# An antibody Fv against a plant glutaredoxin

A phenylalanine near the start of a helix marks the center of this site, with charged side chains on either side of it. The target is the glutaredoxin domain of chloroplastic bifunctional monothiol glutaredoxin-S16 from Arabidopsis thaliana. All structures and outcomes here are model predictions, and none has been checked by experiment.

Target sequence: EELIDRLVKESKVVAFIKGSRSAPQCGFSQRVVGILESQGVDYETVDVLDDEYNHGLRETLKNYSNWPTFPQIFVKGELVGGCDILTSMYENGELANILN

Starting Fv: VH: EVQLVESGGGLVQPGGSLRLSCAASGFFFNIYAMNWVRQAPGKGLEWVGEIGPFGPSDTTHYAESVKGRFTISRDDSKNSLYLQMNSLKTEDTAVYYCARDELPGEFTGSEAYYLDPWGQGTTVTVSS VL: DIVMTQTPLSLSVTPGQPASISCKSSQSLLDSDGNTYFNWVLQKPGQSPQRLIYEVSNRASGVPDRFSGSGSGTDFTLKISRVEAEDVGVYYCMQSRELITFGQGTKLEIK

Predicted starting complex, target first:
Amino acid sequence: EELIDRLVKESKVVAFIKGSRSAPQCGFSQRVVGILESQGVDYETVDVLDDEYNHGLRETLKNYSNWPTFPQIFVKGELVGGCDILTSMYENGELANILN
Amino acid sequence: EVQLVESGGGLVQPGGSLRLSCAASGFFFNIYAMNWVRQAPGKGLEWVGEIGPFGPSDTTHYAESVKGRFTISRDDSKNSLYLQMNSLKTEDTAVYYCARDELPGEFTGSEAYYLDPWGQGTTVTVSS
Amino acid sequence: DIVMTQTPLSLSVTPGQPASISCKSSQSLLDSDGNTYFNWVLQKPGQSPQRLIYEVSNRASGVPDRFSGSGSGTDFTLKISRVEAEDVGVYYCMQSRELITFGQGTKLEIK
Repeated sequence: EELIDRLVKESKVVAFIKGSRSAPQCGFSQRVVGILESQGVDYETVDVLDDEYNHGLRETLKNYSNWPTFPQIFVKGELVGGCDILTSMYENGELANILN
Repeated sequence: EVQLVESGGGLVQPGGSLRLSCAASGFFFNIYAMNWVRQAPGKGLEWVGEIGPFGPSDTTHYAESVKGRFTISRDDSKNSLYLQMNSLKTEDTAVYYCARDELPGEFTGSEAYYLDPWGQGTTVTVSS
Repeated sequence: DIVMTQTPLSLSVTPGQPASISCKSSQSLLDSDGNTYFNWVLQKPGQSPQRLIYEVSNRASGVPDRFSGSGSGTDFTLKISRVEAEDVGVYYCMQSRELITFGQGTKLEIK
């Protein structure tokens, strides 16, 4: 839990996804990465399926954020939402303001 | 309303080439993976290939029966998906559909995408 | 490629009677992410294919509750509790765990 708090506060944009930035492992994570790449901002990803380095992260993060699904996107230490909310922001043109 | 409309089908001789188009409307095309599926006369459905969202072509995959002959591309600025078919064979005769990968809502508990919608199809006939 | 095998390939049903269609995959459709990548697709006469059931048992929007899907691993079943005239068409099973493949189709007709 304290690792999660550090991760979300160290970078302006952090996405907890299934897989890596270069190889997302689900359609939702793929969509989030694509949207974030299209914005040209600095962002970090954390692979919630990596049991070697991130054991127990999925369940702990659900409790930390009170959000039941992945991916989860944090901006400036605050949960913005998951894939559906990020997509809505992208489609309505608000995402760039939120990410800056 | 979400729509997919295929075009570019026609009659072509074996060994020839043809380019199909799929025009998308009613949704943000660039965030969806797209597929081509074909159906030979009187036969079942056969997947042809896919292209991932946000181009580029390194996210394409093809059925073995068309690999090396068919190329899928997309132009997100035109909301369009393309299928370039080269070295056509009589067994490529079919109705060609484009179809969108749709994700269930993130709260459904499912990450298994499905094809929705499908276009109306365009007919390709490869015949001497 | 994952081979999808449907049985029966043709089914003739009296209106109001149940129908059942089986689909078997050559490999498990349960992936390491916990999802089972199995769907049912319907093609009505003269129409494009349309969504029916996603991830084994979830009805797509607009699909009547007389349709139900079940199964796991490699064995899947589509049931129609009471067949109606509008249900005629060809039913395909489909997997998307790997490169998409379809079953051969099951043609449903009314007696």

Numbering runs sequentially along each chain, and antibody residues are labeled heavy or light. Each round is compared with the parent sequence, the best design up to that point.

## CDR-H3 and the central phenylalanine

Heavy Leu103, Glu106 and Glu111 surround the central residue, target Phe28. Nearby, CDR-H1 reaches target Arg31, Tyr90 and Glu91, while CDR-H2 lies along target Gln30, Gly34 and Ile35.

In round 1, when heavy F28P and E111S enter the parent sequence, predicted binding is essentially unchanged. Heavy Ser111 still touches target Phe28 but loses the glutamate's contact with Cys26 and its salt bridge to Lys18. Heavy Pro28 keeps target Glu91 and adds Tyr90, and heavy Glu102 pairs with target Arg31. Gains and losses may cancel, and the parent sequence stays.

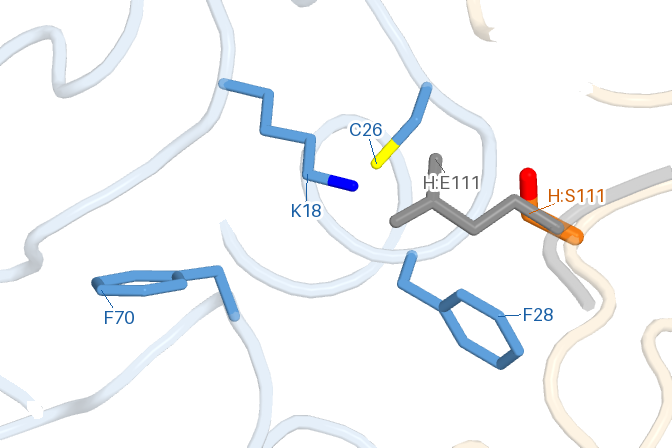
Heavy E111S beside target Lys18, Cys26, Phe28 and Phe70, with the old side chain gray, the new one orange and target residues blue. Each close-up shows one of several predicted models, with close polar atoms joined by dashes; the text goes by what most predictions agree on, which may be fewer bonds.

In silico, round 2's heavy P104G and S110T should lower affinity. Both original residues only graze target Phe28, and the variant cannot be placed reliably, so contacts offer no explanation. Replacing proline with glycine may loosen the loop. Neither change is kept.

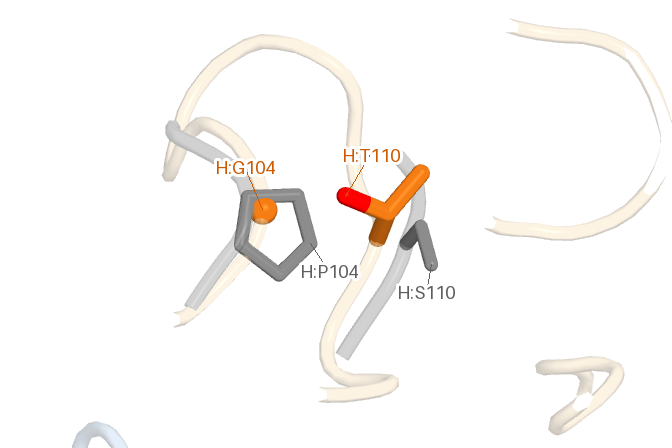
Heavy P104G and S110T, with no target residue near enough to draw.

With heavy L103G and S110T in round 3, predicted binding falls sharply, and the pair is dropped. Heavy Leu103 rests against target Gly27 and Phe28, a nonpolar contact that glycine has no side chain to supply. That is a plausible cause, but the new pose is uncertain and the threonine may contribute.

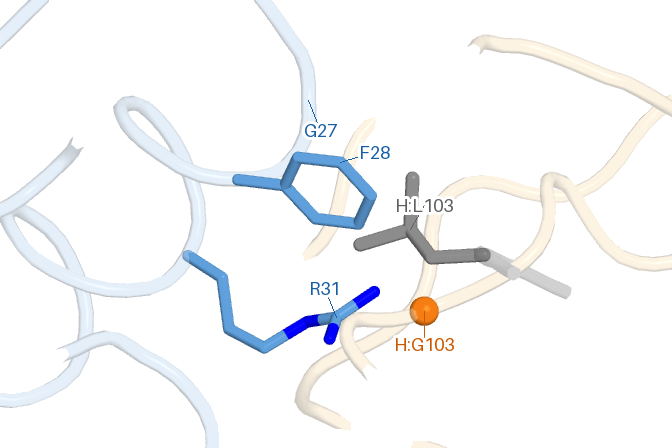
Heavy L103G with target Gly27, Phe28 and Arg31.

For round 4, the model estimates that heavy E106L and E111L greatly diminish binding. Heavy Glu106 hydrogen-bonds to target Thr69 and the backbone of Cys83 and Asp84, while heavy Glu111 pairs with target Lys18. Leucine side chains can do neither job, which may explain why no dependable pose emerges. Both glutamates stay.

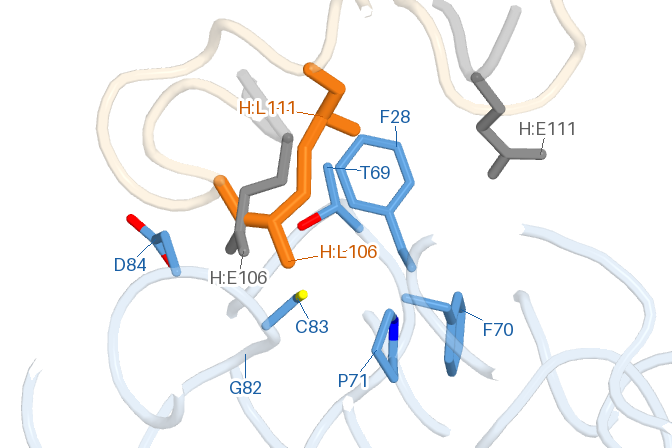
Heavy E106L and E111L with target Phe28, Thr69, Phe70, Pro71, Gly82, Cys83 and Asp84.

## The charged edges and the helices

Round 5 sets heavy F28T and light D33E against the parent sequence: much stronger predicted binding. Heavy Phe28 simply leans on target Glu91, whereas threonine hydrogen-bonds to it and also touches Tyr90. Light Asp33 has no steady partner, but glutamate, one methylene longer, forms salt bridges with target Lys18 and Arg58. Heavy Glu106 gives up some contact, and either change could drive the gain. Both are carried forward.

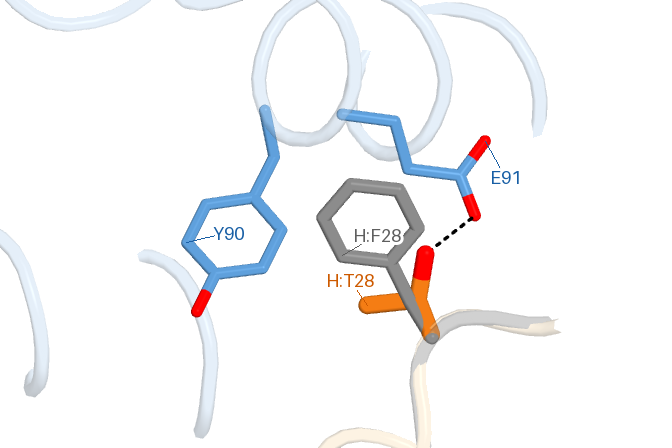
Heavy F28T with target Tyr90 and Glu91.

Round 6 tries heavy S110L and E111T on the target: a probable impairment. Heavy Leu110 only brushes target Phe28, as serine does. The shorter heavy Thr111 keeps target Phe28 but loses Cys26 and the Lys18 salt bridge. New contacts from heavy Tyr113 to target Gly27 and Gln30 apparently fail to compensate, and the pair is discarded.

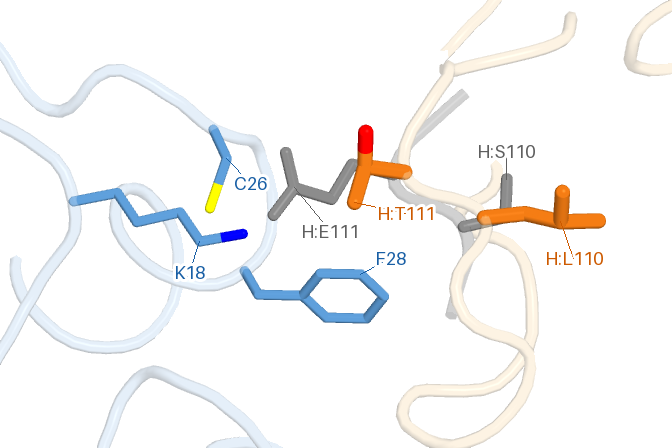
Heavy E111T and S110L with target Lys18, Cys26 and Phe28.

When round 7 introduces heavy F54L and F107P, modeled binding weakens. Heavy Leu54 retains target Gly34 and Ser38 but misses Ile35. Heavy Pro107 leaves target Trp67, Pro68 and Thr69, and neighboring heavy Glu106 loses its hydrogen bond to that threonine. Reduced packing or a constrained backbone could be responsible, and neither change is retained.

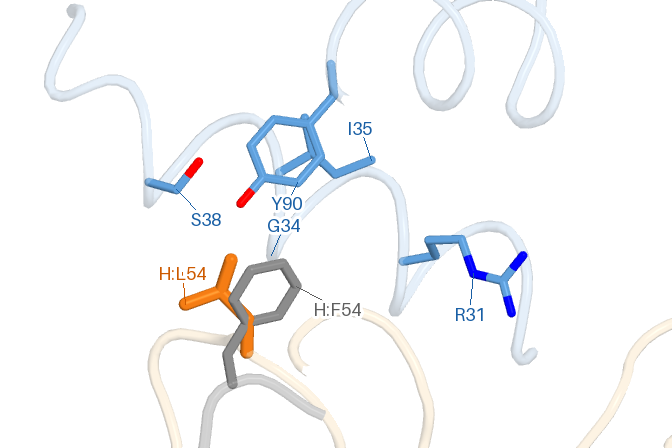
Heavy F54L with target Arg31, Gly34, Ile35, Ser38 and Tyr90.

By computation, heavy I31W and E111Y in round 8 should lower affinity severely. Heavy Ile31 fits among target Arg31, Ile35 and Tyr90, where tryptophan may be too bulky, and tyrosine removes the charge facing target Lys18. Without a trustworthy pose, both explanations remain tentative. The parent sequence stands.

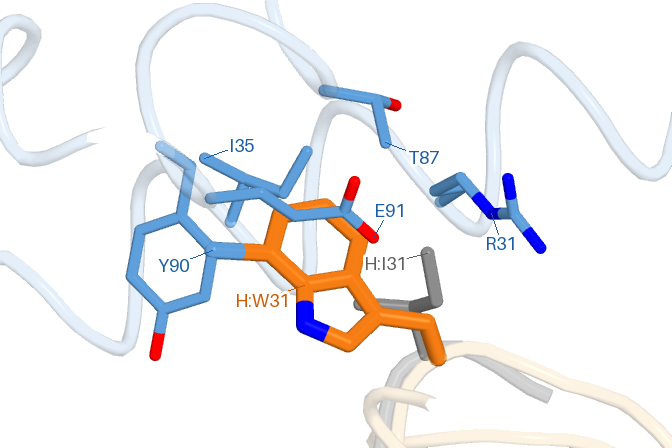
Heavy I31W with target Arg31, Ile35, Thr87, Tyr90 and Glu91.

## The periphery and the CDR-H3 surface

With heavy D58S and light S96V in round 9, predicted binding goes up slightly, and both join the parent sequence. Neither position holds a steady target contact before or after. Heavy Glu106 regains target Phe28 while heavy Ile31 loses target Ile35, so the contacts do not clearly explain the gain.

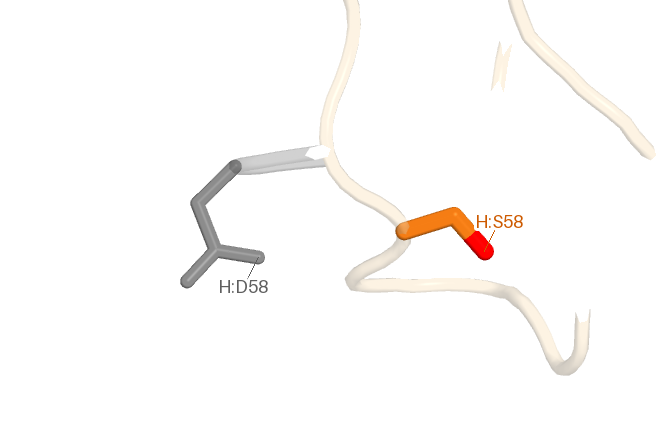
Heavy D58S, with the old binder laid onto the new pose and no target residue near enough to draw.

In round 10, the model estimates that heavy G105L and E111L diminish binding. Heavy Leu105 loses glycine's faint contacts with target Phe28 and Asp84. Heavy Leu111 touches target Cys26 and Gly27 but leaves Lys18 and Phe28. The pose shifts, and heavy Glu106 loses target Phe28 and Gly82, suggesting a less favorable seating of the loop. The pair is set aside.

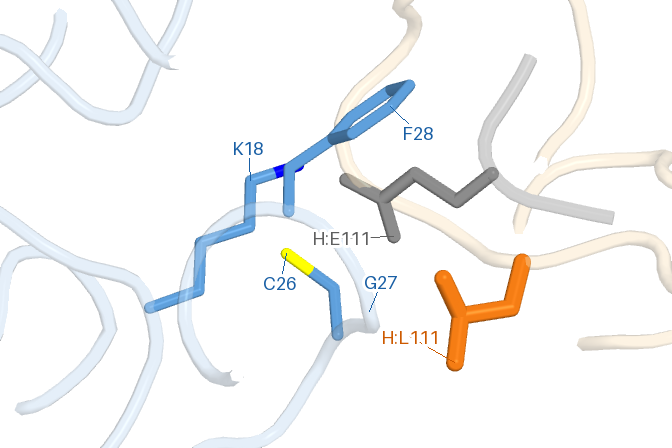
Heavy E111L with target Lys18, Cys26, Gly27 and Phe28.

Round 11 compares heavy Y32E and E111Y with the parent sequence: far weaker predicted binding. Heavy Glu32 turns a packing contact with target Arg31 into a salt bridge. However, heavy Tyr111 keeps only target Phe28, and target Lys18 loses its salt bridges to both heavy position 111 and light Glu33. Those losses may outweigh the new ion pair, and neither change survives.

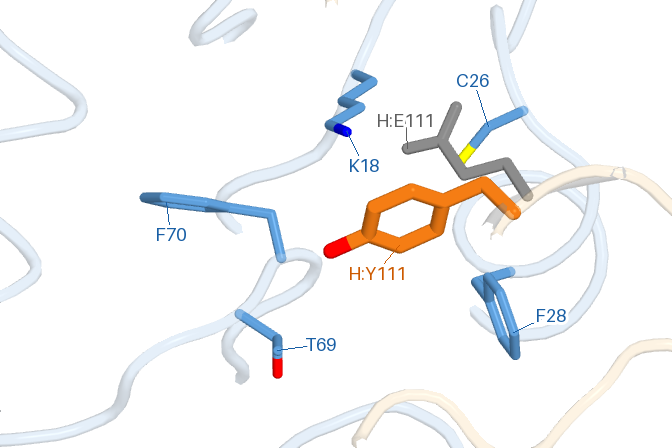
Heavy E111Y with target Lys18, Cys26, Phe28, Thr69 and Phe70.

Round 12 tries heavy P104L and F107E on the target: a probable improvement, and both are kept. Heavy Leu104 skims target Phe28 just as proline does. Heavy Glu107 gives up packing against target Trp67, Pro68 and Thr69 and sits near the like-charged Asp84, so direct contacts do not explain the result. The benefit may come from loop adjustment: heavy Glu111 and Tyr113 gain hydrogen bonds to the target Gly27 backbone, although the glutamate loses its salt bridge to target Lys18.

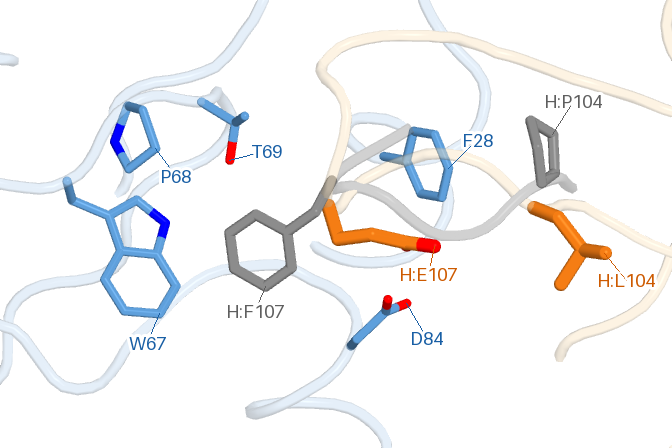
Heavy F107E and P104L with target Phe28, Trp67, Pro68, Thr69 and Asp84.

## The helical face under CDR-H1 and CDR-H2

When heavy F54P and S110H enter in round 13, predicted binding weakens. Heavy Phe54 covers target Gly34 and Ile35, whereas proline scarcely reaches the glycine, and heavy Pro53 loses target Gln30. Heavy His110, like serine, hardly meets target Phe28. Lost helix coverage is a likely cause, echoing round 7, and the pair is dropped.

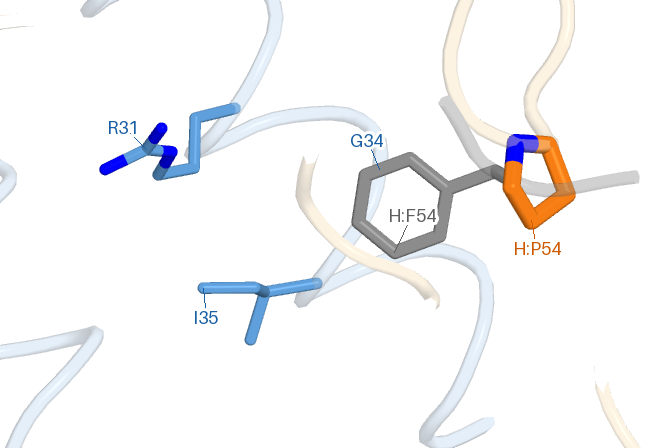
Heavy F54P with target Arg31, Gly34 and Ile35.

In silico, round 14's heavy I31Y and Y113L should greatly lower affinity. Heavy Tyr31 keeps target Arg31 and Tyr90 and adds Ile35, Thr87 and Glu91, but may crowd its neighbors. Heavy Thr28 loses its packing, and heavy Asn30 loses its hydrogen bond to target Tyr90. Heavy Leu113 also forfeits the bond to the target Gly27 backbone. The parent sequence remains.

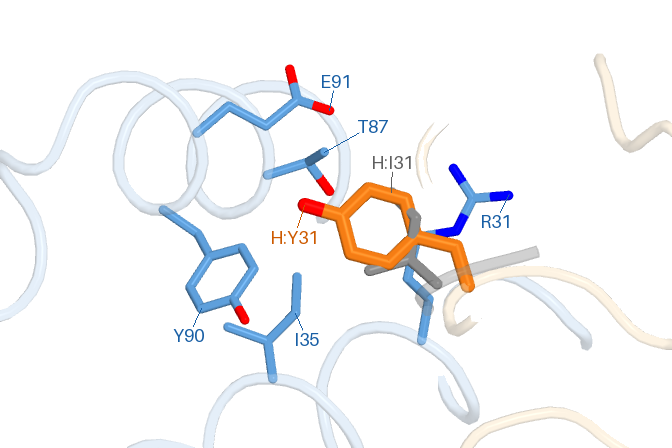
Heavy I31Y with target Arg31, Ile35, Thr87, Tyr90 and Glu91.

With heavy T28F and light E33D in round 15, predicted binding drops steeply, and neither is adopted. Heavy Phe28 touches target Tyr90 and Glu91 without threonine's hydrogen bond, and light Asp33 loses the salt bridges to target Lys18 and Arg58. This reversal of round 5 supports the value of that pair without separating its members.

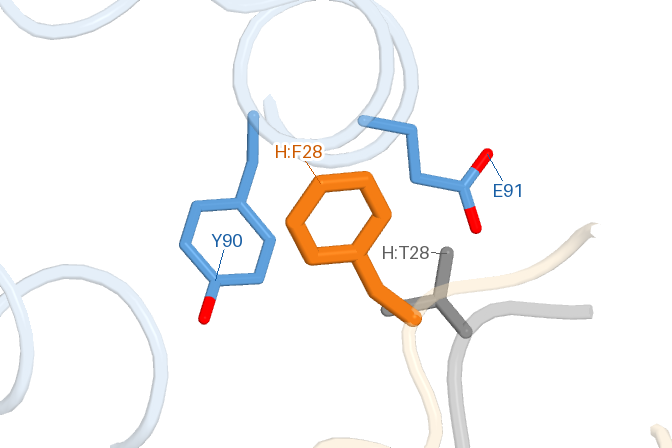
Heavy T28F with target Tyr90 and Glu91.

## The whole interface

The highest-ranked variant comes from round 12 and carries heavy F28T, D58S, P104L and F107E with light D33E and S96V. Its interface is modeled with confidence, and its predicted binding is far better than that of the start.

Final Fv: VH: EVQLVESGGGLVQPGGSLRLSCAASGFTFNIYAMNWVRQAPGKGLEWVGEIGPFGPSSTTHYAESVKGRFTISRDDSKNSLYLQMNSLKTEDTAVYYCARDELLGEETGSEAYYLDPWGQGTTVTVSS VL: DIVMTQTPLSLSVTPGQPASISCKSSQSLLDSEGNTYFNWVLQKPGQSPQRLIYEVSNRASGVPDRFSGSGSGTDFTLKISRVEAEDVGVYYCMQVRELITFGQGTKLEIK

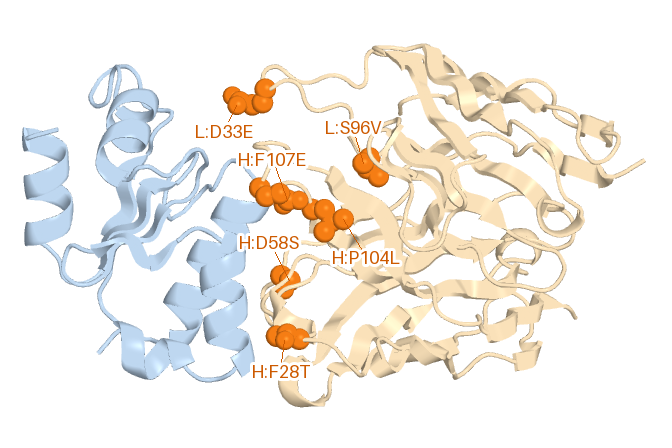
The final complex, with the target pale blue, the binder pale orange and side chains that differ from the start as orange spheres.

Because every change comes with a partner, preferences at single positions are inferences. At the center, the predictions favor a hydrophobic heavy Leu103 against target Phe28, heavy Glu106 accepting hydrogen bonds from the target Cys83 and Asp84 backbone, and heavy Glu111 and Tyr113 beside target Gly27. The salt bridge from heavy Glu111 appears dispensable, although no variant replacing that residue improves on its parent. Heavy position 107 need not be aromatic, since glutamate there is favored alongside heavy Leu104.

Along the helices, the predictions favor an aromatic heavy Phe54, a compact nonpolar heavy Ile31 and small hydrogen-bonding side chains at heavy positions 28 and 30. At light position 33, they favor an acid long enough to reach target Lys18 and Arg58. They argue against large aromatics at heavy positions 31 and 111, leucine in place of heavy Glu106 or Glu111, and glycine at heavy positions 103 or 104.